Engineer: What is the target, and where is the site?

Analyst: It is a protein from Enterobacteriaceae containing a type II secretion system protein E domain. The site spans several strands and the neighbouring helices and loops.

Engineer: Here is the target: MKIRWNTFWGENDLLPPHQAEIGRDVESFAAGLRSAVRRNPDIIGIGEIRDYETADAAVRAGNTGHFCIGTMHTKSPGETFARLLGLFPPEIRDSMAAATLSPVQFILVQVPVRTNDGGRQAVREYIVITDELRDTLSRQSHATWGHYIDEIIRKEKRRIRDQVLTMYQTGSIEASEAALFIPAGEFPK

And the starting 66-residue minibinder: MIIIIFFLPKKKDKKKILAFLDVLEEELSDDPEIQKKIREAKEEIKNGNEDLNEEFPVEMERIFRR

A model of the two together, with the target as the first chain:
């Protein structure tokens, strides 16, 4: 009997409702992802990775040669590993760190912002786990991976706040929206 | 805030990379500039060689870095 990994991806795996306005826009991202995954039968959609079972399934799928996509609630690409590993018991966390690092190739964070034309636009952070980055991370404690990854993004000026600042400077968003992402001391002038 | 984590096998082929780009194209449909870059990357992949492990990070940087 063949196990169909796509059964982990359900339409009811939406984000919690307590994040009402962000949640509606994030639900739109999740719905789009579900739709795209459904149209691509070679992809295993895990849905939200929220417990040991879903985290273990995603890591195992990747290590056995499957293309797998999962979602999480975190604030940055760097926080992803710590949050994912936190779903495993502490006593196996070191071995799961190595097992997780191997198949993770790309992490994308999306946050909607309100634009002055009355619409919404996603701002994004990403990291590609290249073989060079994977090798570097493997030589240090997994406790440091989040900071290391987010420092790459910061040094390359690819943080969400960097994108938001540009959008504000070009008139695409209001100061009140930009202030949700940019500390007051970092506003120009 | 949603993080999308892509678990891909170490050995990537055209089929897997094109499936990955199909998902990104739909998920990122709100950004016409990224959409254009994804379509260009798909055409390069379709016309390129079979082993794309070295090209995956290059194509991702091309799509997302402005």
């Amino acid at each position: 009997m063949k196990i169909r990994w796509n059964t982990f991806w359900g339409e009811n795996d939406l984000l919690p409702p307590h994040q009402a306005e962000i949640g509606r826009d994030v639900e739109s991202f999740a719905a789009g992802l579900r739709s795209a995954v459904r149209r691509n039968p070679d992809i295993i959609g895990i849905g939200e990775i929220r417990d040991y079972e879903t985290a273990d399934a995603a890591v195992r799928a990747g290590n056995t040669g499957h293309f797998c996509i999962g979602t999480m609630h975190t604030k940055s690409p760097g926080e992803t590993f710590a949050r994912l590993l936190g779903l495993f018991p502490p006593e196996i966390r070191d071995s799961m760190a190595a097992a997780t690092l191997s198949p993770v190739q790309f992490i994308l964070v999306q946050v909607p912002v309100r634009t002055n034309d009355g619409g919404r636009q996603a701002v994004r952070e990403y990291i590609v786990i290249t073989d060079e980055l994977r090798d570097t991370l493997s030589r240090q404690s997994h406790a440091t991976w989040g900071h290391y990854i987010d420092e790459i993004i910061r040094k390359e000026k690819r943080r969400i706040r960097d994108q938001v600042l540009t959008m504000y400077q070009t008139g695409s968003i209001e100061a009140s929206e930009a202030a949700l992402f940019i500390p007051a001391g970092e506003f120009p002038k | 805030m949603i993080i999308i984590i892509f678990f891909l096998p170490k050995k990537k082929d055209k089929k897997k990379i094109l499936a990955f780009l199909d998902v990104l194209e739909e998920e990122l449909s709100d950004d016409p500039e990224i959409q254009k870059k994804i379509r260009e990357a798909k055409e390069e992949i379709k016309n390129g060689n079979e082993d794309l492990n070295e090209e995956f990070p290059v194509e991702m940087e091309r799509i997302f870095r402005r």

Analyst: The binder's first strand pairs with target strands, with its first and third helices alongside. All structures and outcomes here come from computation, so real binding may differ.

Engineer: What does Glu61→Arg do in the binder's third helix?

Analyst: Predicted affinity decreases sharply. Glutamate only grazes target Tyr126 and Val128, while arginine lies against Val128 and Thr130. A long, positive side chain may be unwelcome here, though the contacts don't explain so large a drop.

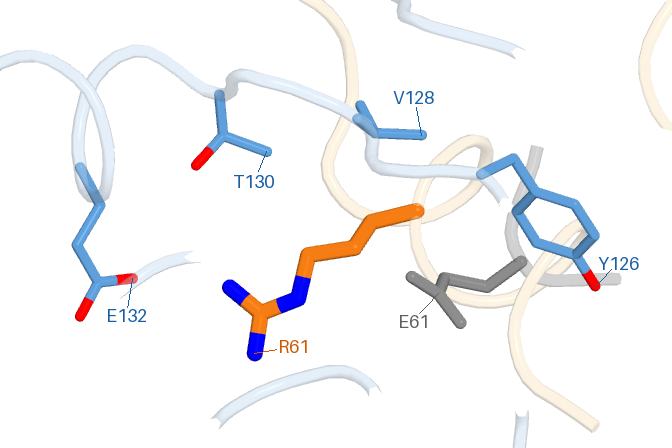
Glu61→Arg near target Tyr126, Val128 and Thr130, with the old side chain gray, the new orange and target residues blue. The close-ups each come from a single predicted structure, whose polar contacts are dashed; only those that persist from model to model count as bonds in the text.

Engineer: And Phe7→Gly in the strand, with Phe64→Tyr in the third helix?

Analyst: That variant is predicted to bind much worse, and cannot be placed reliably. In the baseline, Phe7 nestles among target Ala58, Val59, Cys68, Pro103 and Val104, while Phe64 meets target Phe106 and Tyr126. Glycine would empty a hydrophobic pocket, but the tyrosine's added hydroxyl could also matter.

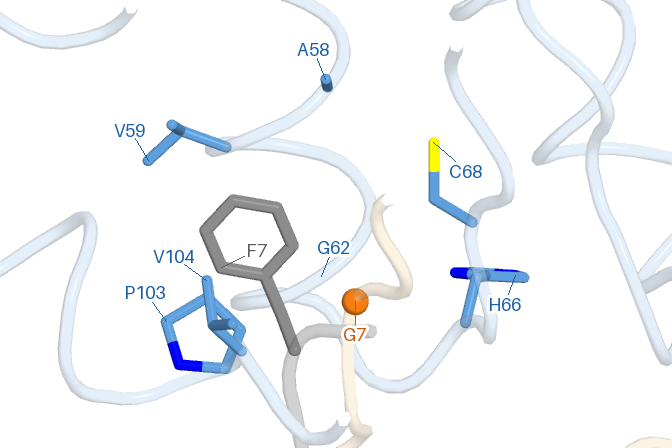
Phe7→Gly among target Ala58, Val59, Cys68, Pro103 and Val104.

Engineer: What about Leu28→Tyr in the first helix?

Analyst: Predicted affinity is about the same. Leucine rests on target Arg124, whereas tyrosine reaches target Phe29 and hydrogen-bonds to Gln110. Binder Glu27 loses its own bond to Gln110, and binder Lys15 its salt bridge to target Asp42, so gains and losses may cancel.

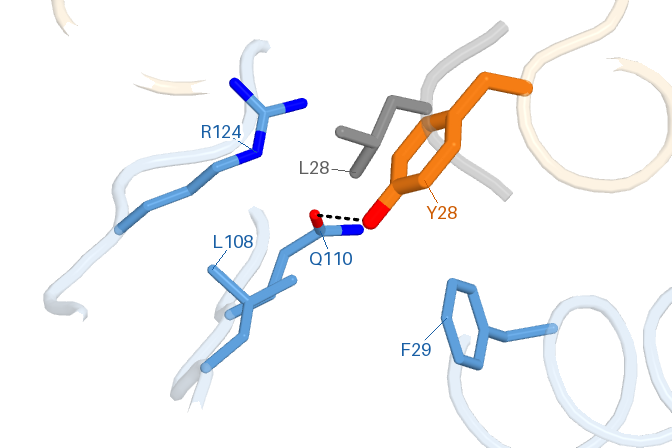
Leu28→Tyr beside target Phe29, Gln110 and Arg124.

Engineer: Arg65→Val, in the binder's tail?

Analyst: Predicted affinity is far lower, with no dependable pose. Arginine only brushes target Tyr126 and Glu156. Losing a positive charge near that glutamate may hurt, but such light contact hardly accounts for the effect.

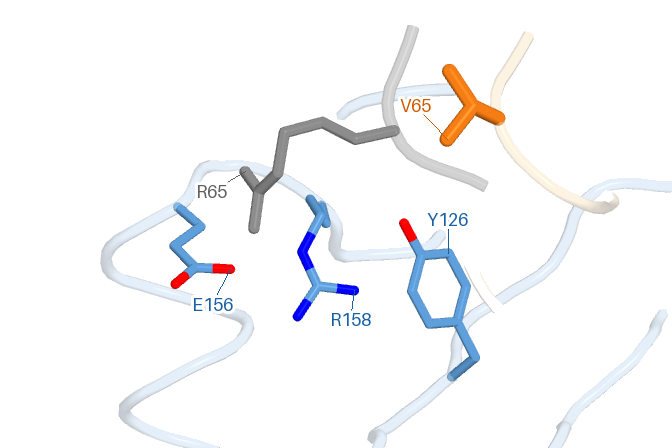
Arg65→Val near target Tyr126, Glu156 and Arg158.

Engineer: How does Ile3→Glu fare in the strand?

Analyst: It is predicted to bind better and becomes the baseline. Glutamate keeps isoleucine's backbone bond to target Met72 and its packing against Thr74, Thr80 and Val109. It also touches Ile107 and hydrogen-bonds to both threonines. Their hydroxyls probably favor a partner that accepts hydrogen bonds, which isoleucine's side chain cannot.

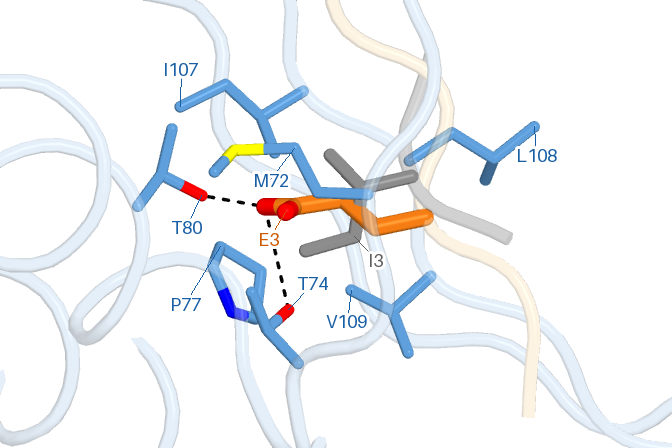
Ile3→Glu beside target Met72, Thr74, Thr80, Ile107 and Val109.

Engineer: Then Met1→Gly at the N-terminus, with Pro57→Arg in the third helix?

Analyst: Predicted affinity is essentially unchanged, so the baseline stands. Glycine gives up methionine's packing on target Lys75, Val109 and Val111, and its backbone bonds to Thr74 instead of His73. Arginine, like proline, lies on target Val128 and Thr130.

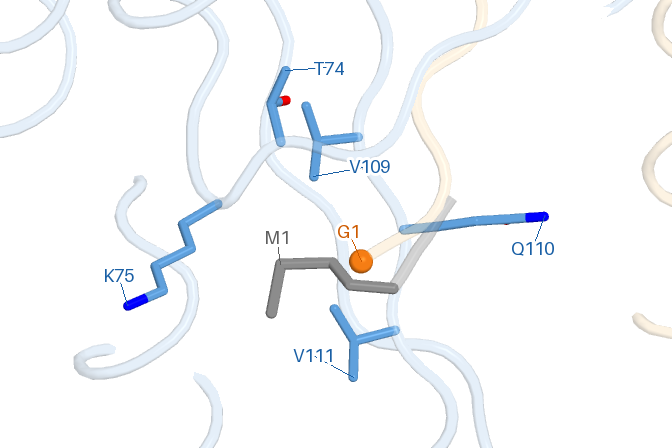
Met1→Gly near target Thr74, Lys75, Val109 and Val111.

Engineer: Leu8→Phe, just past the strand?

Analyst: This variant is predicted to bind worse. Both side chains contact target Phe67 and Gln105, and the backbone bond to Pro103 survives, but the one to Gln105 disappears. The bulkier ring may nudge the loop out of position.

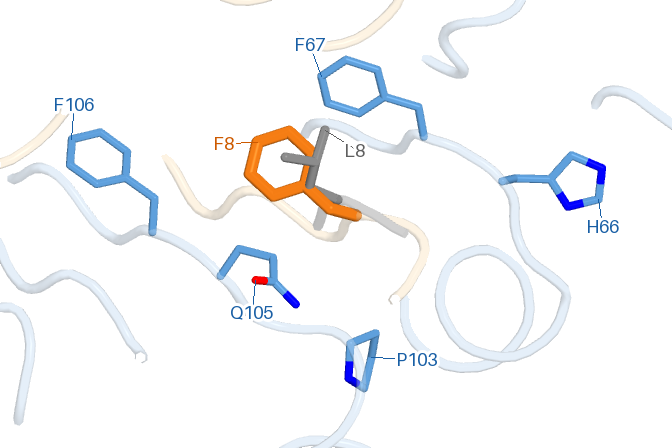
Leu8→Phe beside target Phe67, Pro103 and Gln105.

Engineer: What does Pro57→Arg do alone?

Analyst: Predicted affinity holds steady, and the swap is not kept. The position still touches target Val128 and Thr130. Since the pair with Met1→Gly is also neutral, methionine's packing seems dispensable.

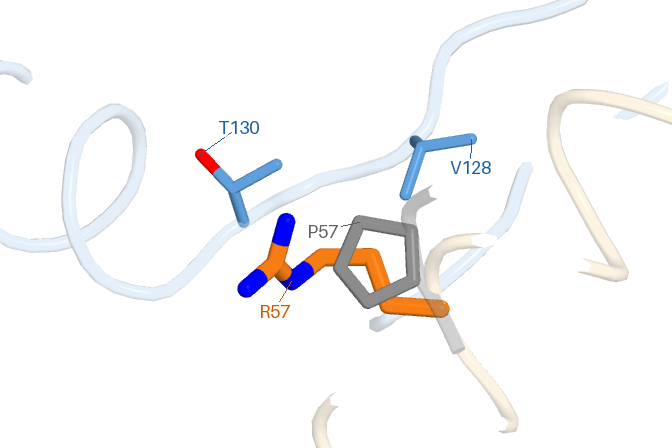
Pro57→Arg against target Val128 and Thr130.

Engineer: Ile5→Val in the strand, plus Phe20→Tyr in the first helix?

Analyst: Predicted affinity decreases. The shorter valine keeps target Met72 and Val104 but loses Thr80. Tyrosine leaves target Phe106, stays on Phe67, and gains Ile43, Ile69 and a hydrogen bond to the Cys68 backbone. Either swap could be responsible.

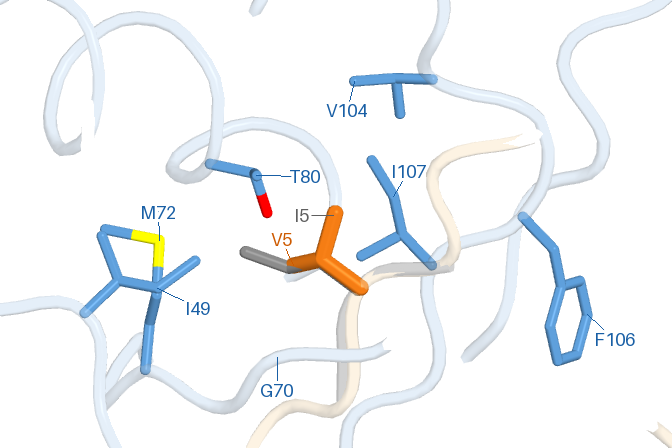
Ile5→Val among target Met72, Thr80 and Val104.

Engineer: And Ile5→Leu with Lys12→Pro, in the loop after the strand?

Analyst: The pair is predicted to bind worse. Leucine keeps target Thr80 but loses Val104, and proline forfeits lysine's hydrogen bond to target Gln105. Isoleucine's shape may best span this pocket, though neither replacement appears on its own.

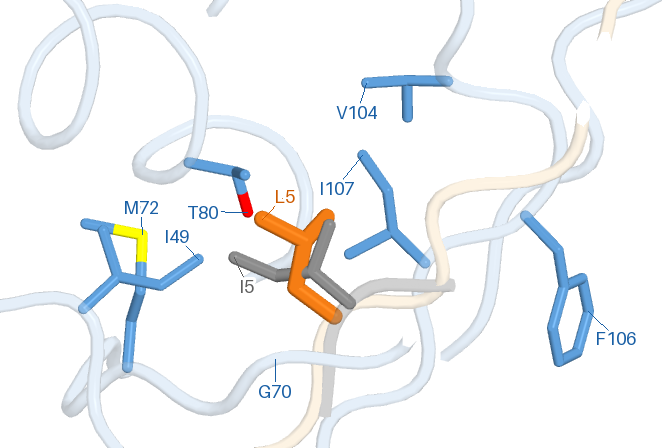
Ile5→Leu among target Met72, Thr80 and Val104.

Engineer: What about Glu27→Asp in the first helix, with Arg65→Lys?

Analyst: Predicted affinity is lower. The shorter aspartate loses a faint contact with target Gln110. In this baseline Arg65 forms a salt bridge with target Glu156, despite the like charge of Arg158 nearby, while lysine merely skims Tyr126. Together with the valine result, that suggests arginine's reach matters, although the aspartate may contribute.

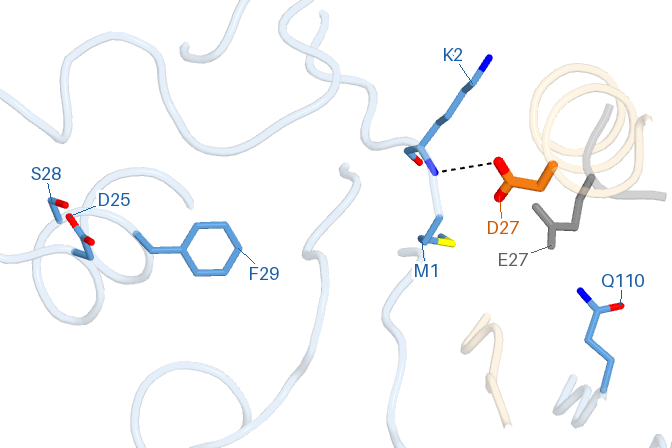
Glu27→Asp near target Lys2, Phe29 and Gln110.

Engineer: Leu8→Pro?

Analyst: It is predicted to bind worse. Proline touches target Gly65 and keeps a backbone bond to Gln105, but loses leucine's packing on Phe67 and Gln105. It has no backbone NH to donate, which likely explains the missing bond to target Pro103.

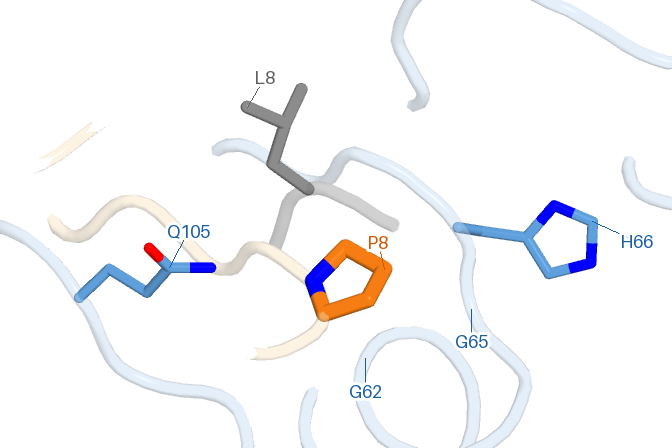
Leu8→Pro near target Gly65, His66 and Gln105, with the old binder overlaid on the new pose.

Engineer: How about Leu28→Val?

Analyst: Predicted affinity increases, making this the baseline. Leucine here only grazes target Leu108, Gln110 and Arg124, whereas valine settles against Arg124. Binder Asp30 gains a hydrogen bond to the target Ala122 backbone, while binder Asp31 loses its salt bridge to Arg124. The compact side chain may let the helix end sit more snugly.

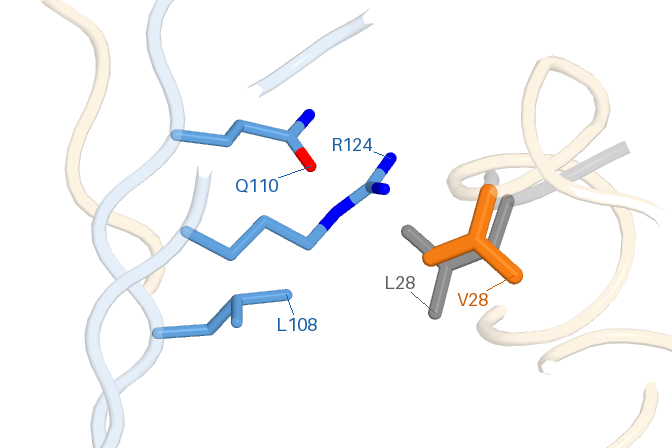
Leu28→Val beside target Leu108, Gln110 and Arg124.

Engineer: Val23→Ile in the first helix, with Glu61→Asp?

Analyst: Predicted affinity is higher, and both swaps join the baseline. Isoleucine's extra carbon adds target Ile43 to valine's contacts with Trp9 and Ile69. Aspartate keeps the negative charge and the hydrogen bond that Glu61 by now makes to target Tyr126, but leaves Val128. Fuller hydrophobic packing is a plausible cause, though the two effects cannot be separated.

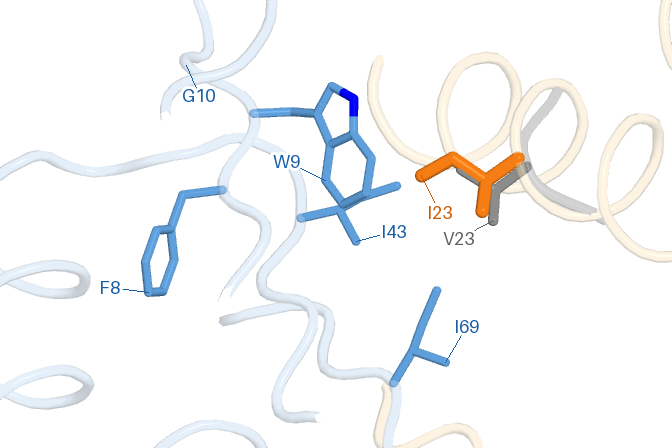
Val23→Ile among target Trp9, Ile43 and Ile69.

Engineer: And Ser29→Gly, in the loop after the first helix?

Analyst: Predicted affinity decreases, so serine stays. Neither residue has a lasting target contact. However, binder Val28 trades packing on target Arg124 for a backbone hydrogen bond, and binder Glu27 loses its bond to target Gln110. Glycine's flexibility may unsettle these neighbours.

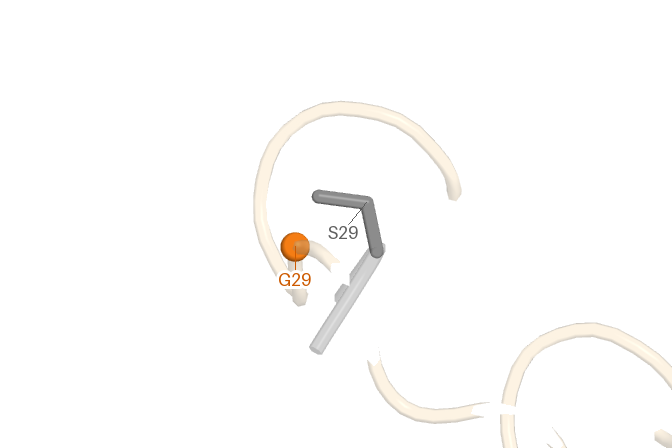
Ser29→Gly, with no target residue near enough to show.

Engineer: Which design is best overall?

Analyst: The one carrying Ile3→Glu, Val23→Ile, Leu28→Val and Glu61→Asp. It is predicted to bind far better than the start, with a confidently modelled interface: MIEIIFFLPKKKDKKKILAFLDILEEEVSDDPEIQKKIREAKEEIKNGNEDLNEEFPVEMDRIFRR

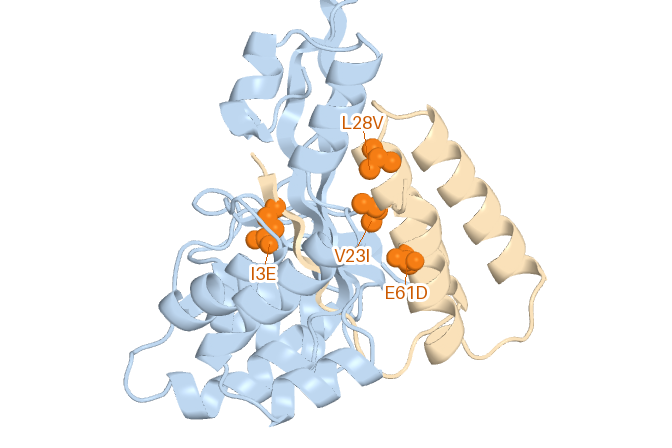
The final complex, with the target pale blue, the binder pale orange and changed side chains as orange spheres.

Engineer: So what does this target want from a binder?

Analyst: The predictions favor a strand whose backbone pairs with the target on both sides. Binder position 3 suits a hydrogen-bond acceptor facing target Thr74 and Thr80, and Leu8 outperforms both a ring and proline. Ile5, Phe7 and Phe64 provide hydrophobic packing, though their evidence comes from paired swaps.

Along the helices, the predictions favor compact Val28 against target Arg124 and an acidic residue at 61 beside target Tyr126, with Arg65 reaching target Glu156. Ile23 probably helps fill the patch around target Trp9. Binder positions 1 and 57 look tolerant. The changes to avoid are arginine at 61, valine at 65, glycine at 29 and, probably, stripping the ring from position 7.